Design review of a nanobody against the TGS domain of GTP-binding protein 1

The starting design was a 121-residue nanobody that could not be placed with confidence on its target, the TGS domain of GTP-binding protein 1 from Schizosaccharomyces pombe. Every structure and binding effect described here was computed, not measured.

Target sequence: NLYRIYTKRKGEMPDFSEALIVRKGSTIEQVCNRIHRTLAEQLKYALVWGTSAKHSPQVVGLNHRVEEGDVVTIVT

Starting design: EVKLVESGGGLVQPGGSLRLSCAASGRLSSLYGMGWYRQTPGKQRDLVAGILSDGSTFYGDSVKGRFTISRDNTKNTVYLQMNSLKPEDTAVYYCAAYIWNGEINDVDTYWGQGTQVTVSS

Backbone model:
Amino acid sequence: NLYRIYTKRKGEMPDFSEALIVRKGSTIEQVCNRIHRTLAEQLKYALVWGTSAKHSPQVVGLNHRVEEGDVVTIVT
Amino acid sequence: EVKLVESGGGLVQPGGSLRLSCAASGRLSSLYGMGWYRQTPGKQRDLVAGILSDGSTFYGDSVKGRFTISRDNTKNTVYLQMNSLKPEDTAVYYCAAYIWNGEINDVDTYWGQGTQVTVSS
Repeated sequence: NLYRIYTKRKGEMPDFSEALIVRKGSTIEQVCNRIHRTLAEQLKYALVWGTSAKHSPQVVGLNHRVEEGDVVTIVT
Repeated sequence: EVKLVESGGGLVQPGGSLRLSCAASGRLSSLYGMGWYRQTPGKQRDLVAGILSDGSTFYGDSVKGRFTISRDNTKNTVYLQMNSLKPEDTAVYYCAAYIWNGEINDVDTYWGQGTQVTVSS
């Protein structure tokens, strides 16, 4: 199972033209690692919109598990 | 245990202002930040504003430029200054506290009881 995760910069529209492909059960840490190898260690927090979020957006850390179609903003 | 107490809600005319307050107490050693969400019936709680322990802020798109979050560092209290209020701002406003939870290595969100804001002519 693979999920498509989308990114957005703070205050901008999501970039739906290019999805990050991650395995089912992937965490924000693993999403960060797909973007850049040092991004996870620089993380202050992430914002998540979508199925994995209990409120819109949810403030999450590195161990939050994403779901198909989630939009994520990584903040360093 | 974290306890959040909101105050400052009420009825106001369009174009008016309100200031919400939220005081946090209890076990605050892992407090990561605080914020405000709002909810209308049948809808998910939506971000209004947040402020993290390092002072960085973030806002929902619909309130940017009209609402300002601030924090009194000595009291673990956050304020939401709401200006230029519109009928669509009518909602229950919930204070949120972001607490680091070492057992799941993630952020937990704790909620206050909510305070009603009604913007009506």

Residues are numbered sequentially along each chain, not by an antibody convention. Each round made one or more swaps in the working design, the best binder up to that point.

1. The first round tried Tyr32Glu/Thr109Glu, putting acidic side chains into the binding loops CDR1 and CDR3. Neither original residue had a known partner on the target. The variant ranked lower than the starting design and was dropped. It had no reliable pose either, so no contact could explain the decline.

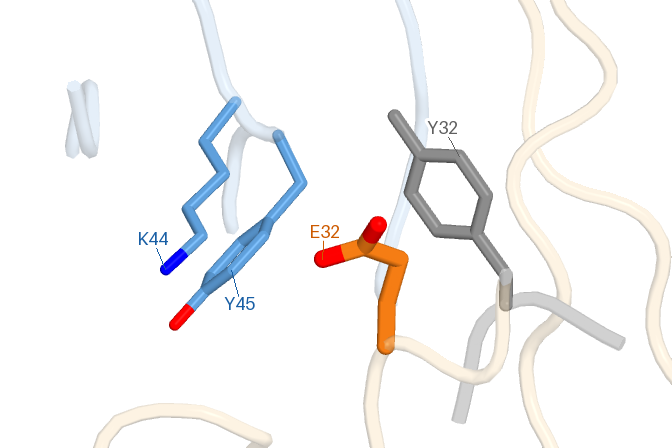
Tyr32Glu near target Lys44 and Tyr45, with the old side chain in gray, the new one in orange and target residues in blue. The close-ups each come from a single predicted structure, whose polar contacts are dashed; a bond that most other predictions lack is treated as absent in the text.

2. Tyr32Gln/Ile104Thr replaced an aromatic residue in CDR1 and an aliphatic one in CDR3 with neutral polar side chains. The result was a poorer predicted binder and was set aside. Its placement remained uncertain, and the effects of the two swaps could not be separated.

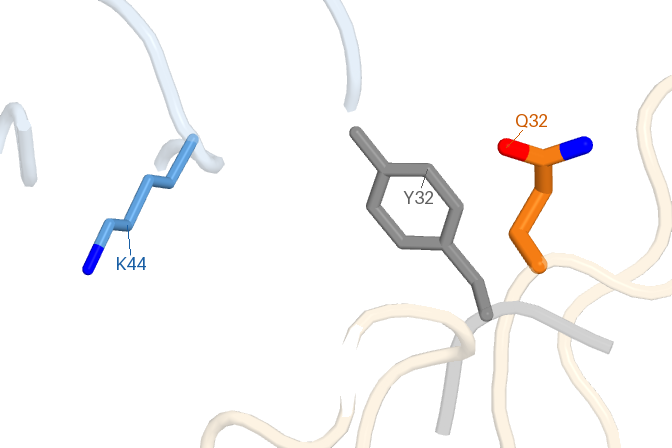
Tyr32Gln shown with target Lys44.

3. Phe58Asn exchanged a CDR2 ring, whose contacts were unknown, for a small polar amide. Predicted binding was essentially unchanged, and the starting design stayed. Asparagine here did not settle the nanobody on the target.

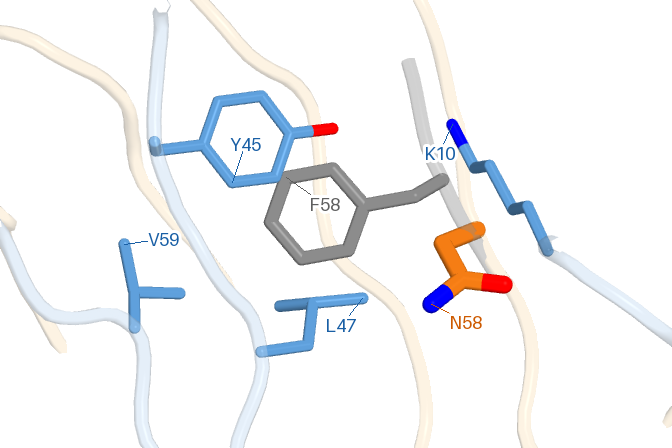
Phe58Asn with target Lys10, Tyr45, Leu47 and Val59.

4. Asn105Gly/Thr109Leu removed one CDR3 side chain and made another hydrophobic. This variant was predicted to bind more weakly and was not kept. Glycine can loosen a loop, but without a dependable pose the cause stayed open.

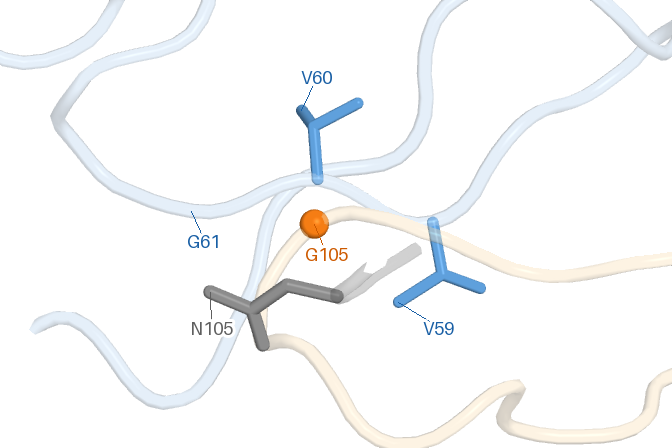
Asn105Gly with target Val59, Val60 and Gly61, the old binder overlaid on the new pose.

5. Met34Ala/Ser56Thr shortened a CDR1 side chain and added a methyl group in CDR2. The pair ranked lower and was discarded. No clear interface emerged. Residue 34 usually points into a nanobody's core, so alanine may have left a cavity, though that swap was not tested alone.

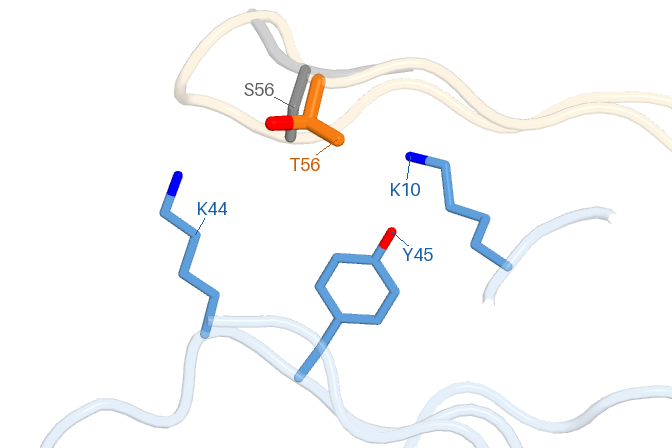
Ser56Thr with target Lys10, Lys44 and Tyr45.

6. Asp106Tyr traded a short acidic residue in CDR3 for a large aromatic one. Predicted binding weakened, so aspartate remained. The loss belonged to this one swap, but neither version had trustworthy contacts to account for it.

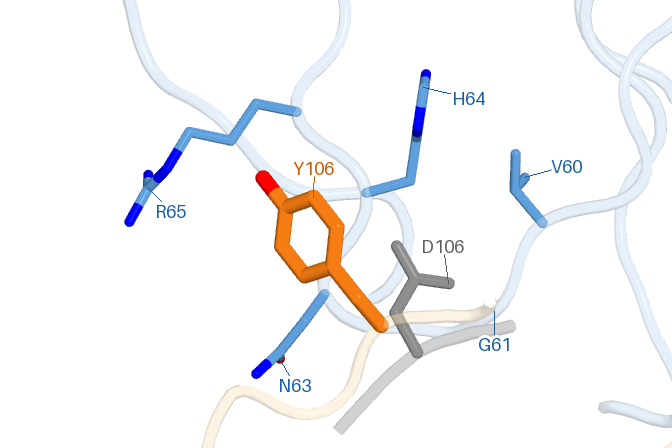
Asp106Tyr with target Val60, Gly61, Asn63, His64 and Arg65.

7. Asn105His/Thr109Tyr put rings in place of two small polar CDR3 residues. It made a poorer predicted binder, leaving the starting sequence as the working design. The binding mode was still unresolved and offered no explanation.

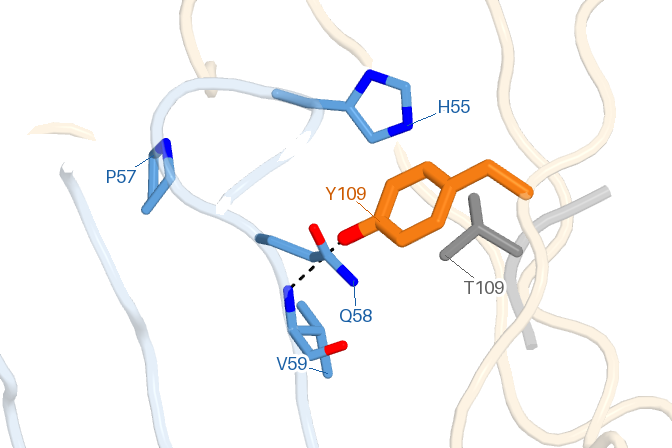
Thr109Tyr with target His55, Pro57, Gln58 and Val59.

8. Ser56Asp/Phe58Leu added a negative charge and substituted a branched side chain for a ring, at two CDR2 positions with no established contacts. The variant was predicted to bind far more tightly and became the working design. It now had a defined pose. Asp56 formed a salt bridge with target Lys10 and a hydrogen bond to target Tyr45, while Leu58 lay against target Lys10 and Leu47. The pair plausibly suited both parts of the lysine, its charged tip and its hydrocarbon stem, although this round could not divide the credit.

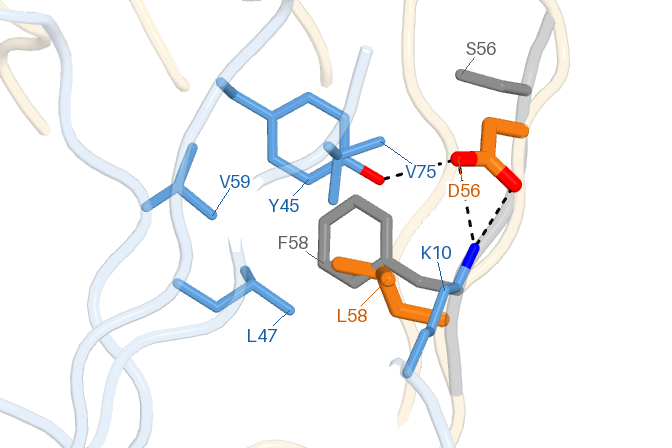
Ser56Asp/Phe58Leu with target Lys10, Tyr45, Leu47, Val59 and Val75.

9. Leu58Phe restored the original ring where leucine had touched target Lys10 and Leu47, leaving Asp56 in place. The design ranked far lower, and Leu58 was retained. The pose became uncertain again, showing that Asp56 was not enough with phenylalanine nearby. The ring was probably too bulky or rigid for this spot.

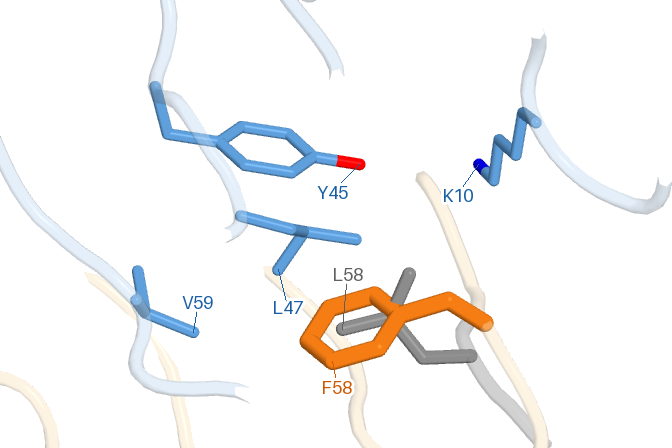
Leu58Phe with target Lys10, Tyr45, Leu47 and Val59.

10. Leu52Phe/Tyr98Trp enlarged a CDR2 residue resting on target Tyr45 and a CDR3 residue resting on target Val59. This was a better predicted binder, and both swaps were carried forward. Phe52 kept the Tyr45 contact and also reached Val59, while Trp98 stayed against that valine. Larger aromatic faces likely covered this hydrophobic patch more fully, though either swap could have supplied the gain.

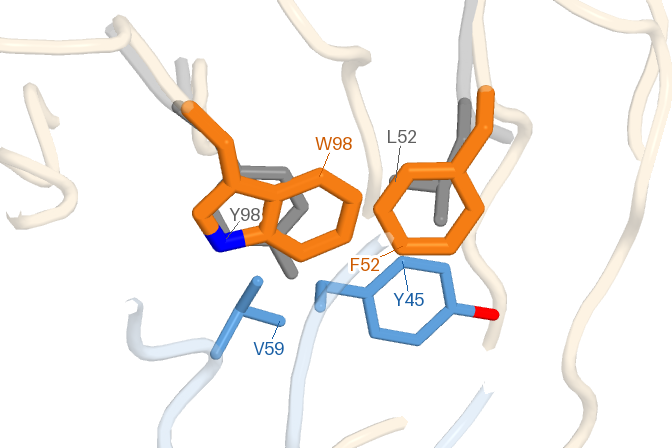
Leu52Phe/Tyr98Trp with target Tyr45 and Val59.

11. Leu58Phe/Trp98Arg changed the leucine lying on target Lys10 and Leu47 and the tryptophan covering target Val59. The variant was predicted to bind far more weakly and was dropped. It could no longer be placed reliably. Arginine seemed an unlikely partner for valine, but Leu58Phe alone had already caused a similar collapse, so the cost of arginine was unknown.

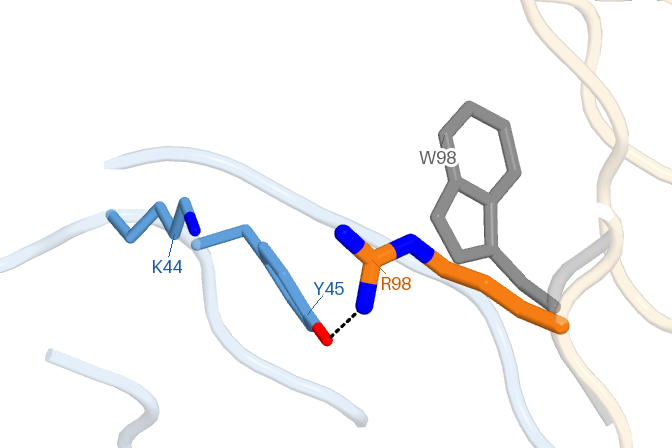
Trp98Arg with target Lys44 and Tyr45, the old binder overlaid on the new pose.

12. Asn105Ile/Asp106Gln altered neighbors in CDR3. Asn105 had rested on target Asn63 and paired with its backbone, while Asp106 had hydrogen-bonded to the backbone of target Gly61 and touched target His64. The variant ranked about the same and was not adopted. Ile105 still touched Asn63 and made backbone bonds to target Leu62 and Asn63, but Gln106 found no lasting partner and binder Ile104 lost its bond to Asn63. Gains elsewhere may have compensated: binder Gln44 met target Ser56, and binder Trp100 engaged target Tyr45 and the Lys44 backbone.

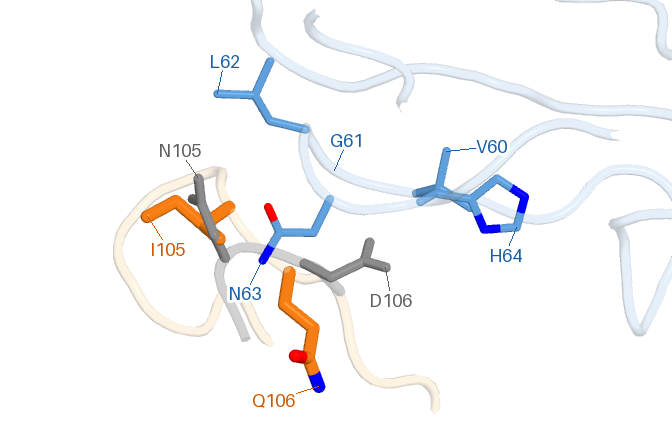
Asn105Ile/Asp106Gln with the target stretch from Val60 to His64.

13. Tyr32Leu replaced a CDR1 ring that only grazed target Lys44 and Tyr45. Predicted binding tightened, and this became the working design. Leucine brushed the same residues just as lightly, and binder Asp56 lost its hydrogen bond to target Tyr45. The contacts therefore did not explain the improvement.

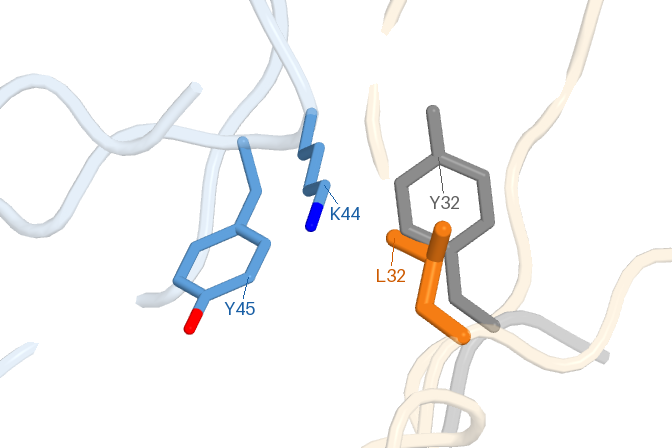
Tyr32Leu with target Lys44 and Tyr45.

14. Phe52Trp/Gly102Asp enlarged the ring on target Tyr45 and added a charge at a CDR3 position with no persistent target contact. Predicted binding held about level, so the working design stood. Trp52 still lay on Tyr45, Asp102 found no steady partner, and binder Leu58 lost contact with target Leu47. The larger ring apparently had little more to offer here.

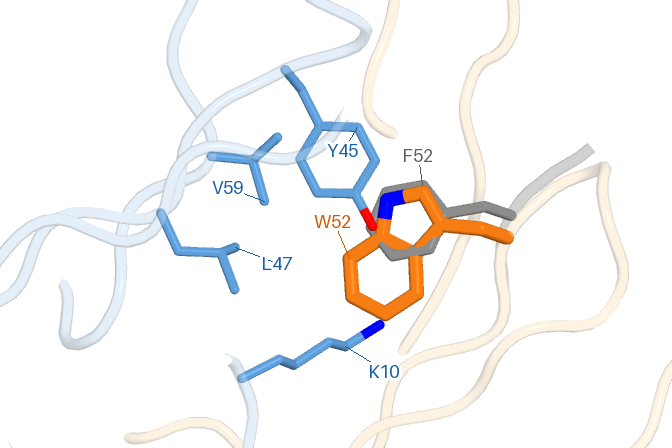
Phe52Trp with target Lys10, Tyr45, Leu47 and Val59.

15. Leu32Phe put a ring back where leucine skimmed target Lys44 and Tyr45. It was a comparable predicted binder, and Leu32 stayed. Phe32 settled against target Tyr45 and Val59, yet the added contact brought no clear benefit, suggesting that packing at this position was not limiting.

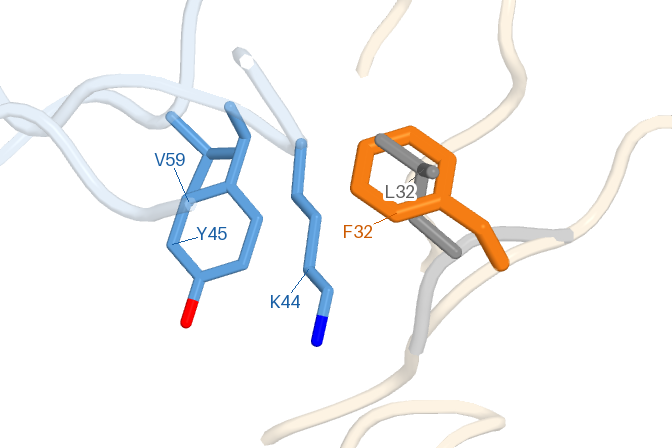
Leu32Phe with target Lys44, Tyr45 and Val59.

16. Leu58Ile/Asn105Gly reshaped the side chain on target Lys10 and Leu47 and removed the one on target Asn63. The ranking hardly moved, and neither swap was kept. Ile58 made only glancing contact with target Lys10, Tyr45 and Leu47, while binder Asp56 regained its bond to Tyr45. Gly105 preserved the backbone bonds to target Leu62 and Asn63, which suggested that this position worked mainly through its main chain in this pose.

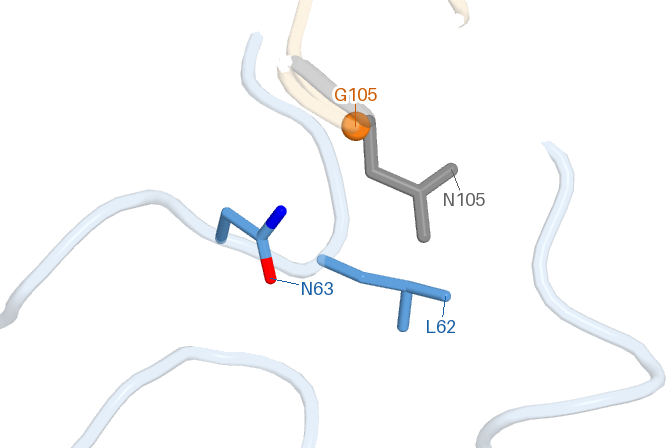
Asn105Gly with target Leu62 and Asn63.

17. Leu32Trp/Asp56Trp replaced the leucine lightly touching target Lys44 and Tyr45 and the aspartate paired with target Lys10. The result was a far poorer predicted binder and was discarded. Trp32 pressed against target Lys44 and Tyr45, and Trp56 against target Lys10, Tyr45 and Leu47. However, the salt bridge was gone, binder Leu58 lost both its partners, and binder Asp106 left target His64. Trp56 may have crowded out Leu58 as well as removing the charge, but Trp32 could have shared the blame.

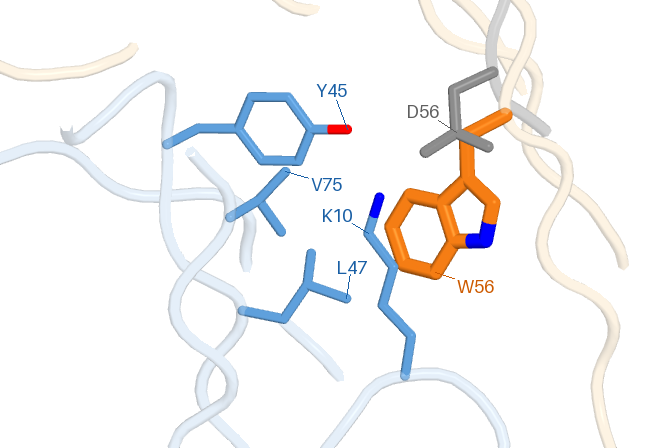
Asp56Trp with target Lys10, Tyr45, Leu47 and Val75.

18. Phe52Leu/Trp98Leu put leucines in place of the rings on target Tyr45 and Val59. The variant ranked lower, so both aromatics stayed. Each leucine touched the same partner as the ring before it, but probably covered less of its surface. That reading agreed with round 10, although the two positions had again changed together.

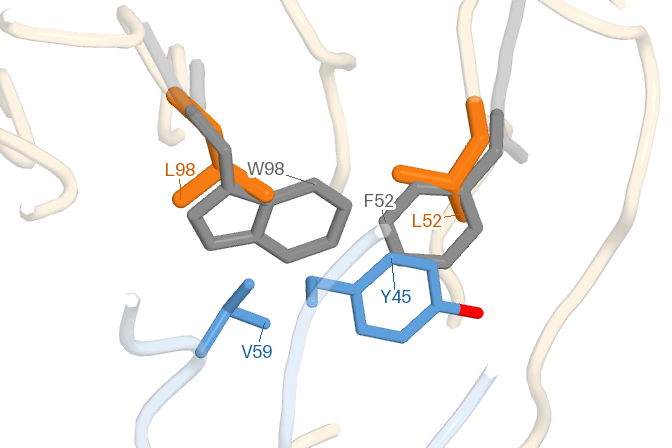
Phe52Leu/Trp98Leu with target Tyr45 and Val59.

19. Leu32Tyr/Trp98Phe restored tyrosine where leucine grazed target Lys44 and Tyr45, and shrank the ring on target Val59. It was predicted to bind more weakly and was not kept. Tyr32 lay against Lys44 and Tyr45 and hydrogen-bonded to the Lys44 backbone, Phe98 still met Val59, and binder Asp56 recovered its bond to Tyr45. These added contacts did not account for the decline. Since round 13 had favored leucine over tyrosine, the loss could not be pinned on Phe98.

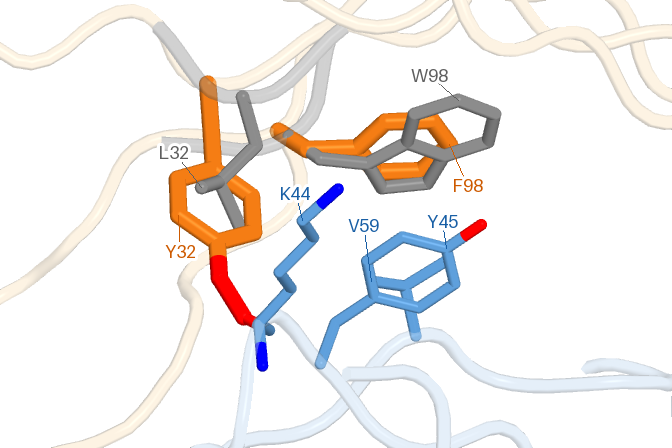
Leu32Tyr/Trp98Phe with target Lys44, Tyr45 and Val59.

The best design overall came from round 13 and carried Tyr32Leu/Leu52Phe/Ser56Asp/Phe58Leu/Tyr98Trp. It ranked far higher than the start and had a confidently predicted interface.

Final design: EVKLVESGGGLVQPGGSLRLSCAASGRLSSLLGMGWYRQTPGKQRDLVAGIFSDGDTLYGDSVKGRFTISRDNTKNTVYLQMNSLKPEDTAVYYCAAWIWNGEINDVDTYWGQGTQVTVSS

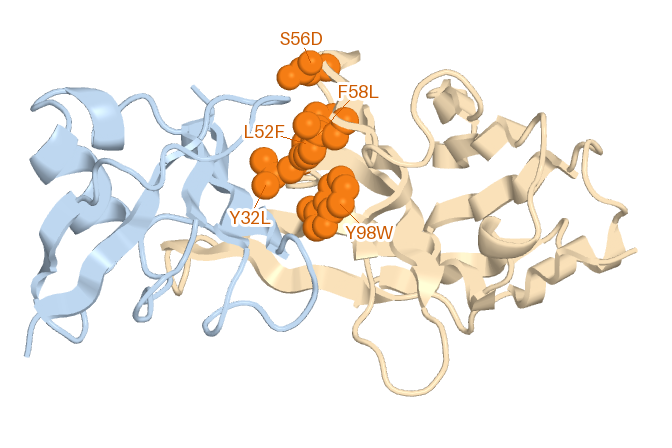
The final complex, with the target in pale blue, the binder in pale orange and side chains that differ from the start as orange spheres.

Much of that interface came from unchanged residues. In CDR2, Asp54 formed a salt bridge with target Lys44, and the Thr57 backbone bonded to target Lys10. In CDR3, Trp100 and Ile104 through Val107 lined the target stretch from Val59 to His64. Binder Thr109 joined framework residues Tyr37, Gln44, Arg45, Leu47 and Trp111 around the target loop from His55 to Pro57. The framework was never varied, so its contribution remained untested.

The predictions most clearly favored a medium-sized aliphatic side chain at binder position 58, against target Lys10 and Leu47. Leucine served, and isoleucine was tolerated in a paired swap. They also favored designs with aspartate at 56 facing target Lys10, and with aromatics at 52 and 98 over target Tyr45 and Val59, although none of these three positions was changed alone. Leucine or phenylalanine suited position 32. Once the pose was established, position 105 accepted very different side chains while its backbone pairing persisted. The predictions argued against phenylalanine at 58, tyrosine at 32, leucines at both 52 and 98, and tryptophans at both 32 and 56, where added bulk came with the loss of the salt bridge and of the Leu58 packing at target Lys10.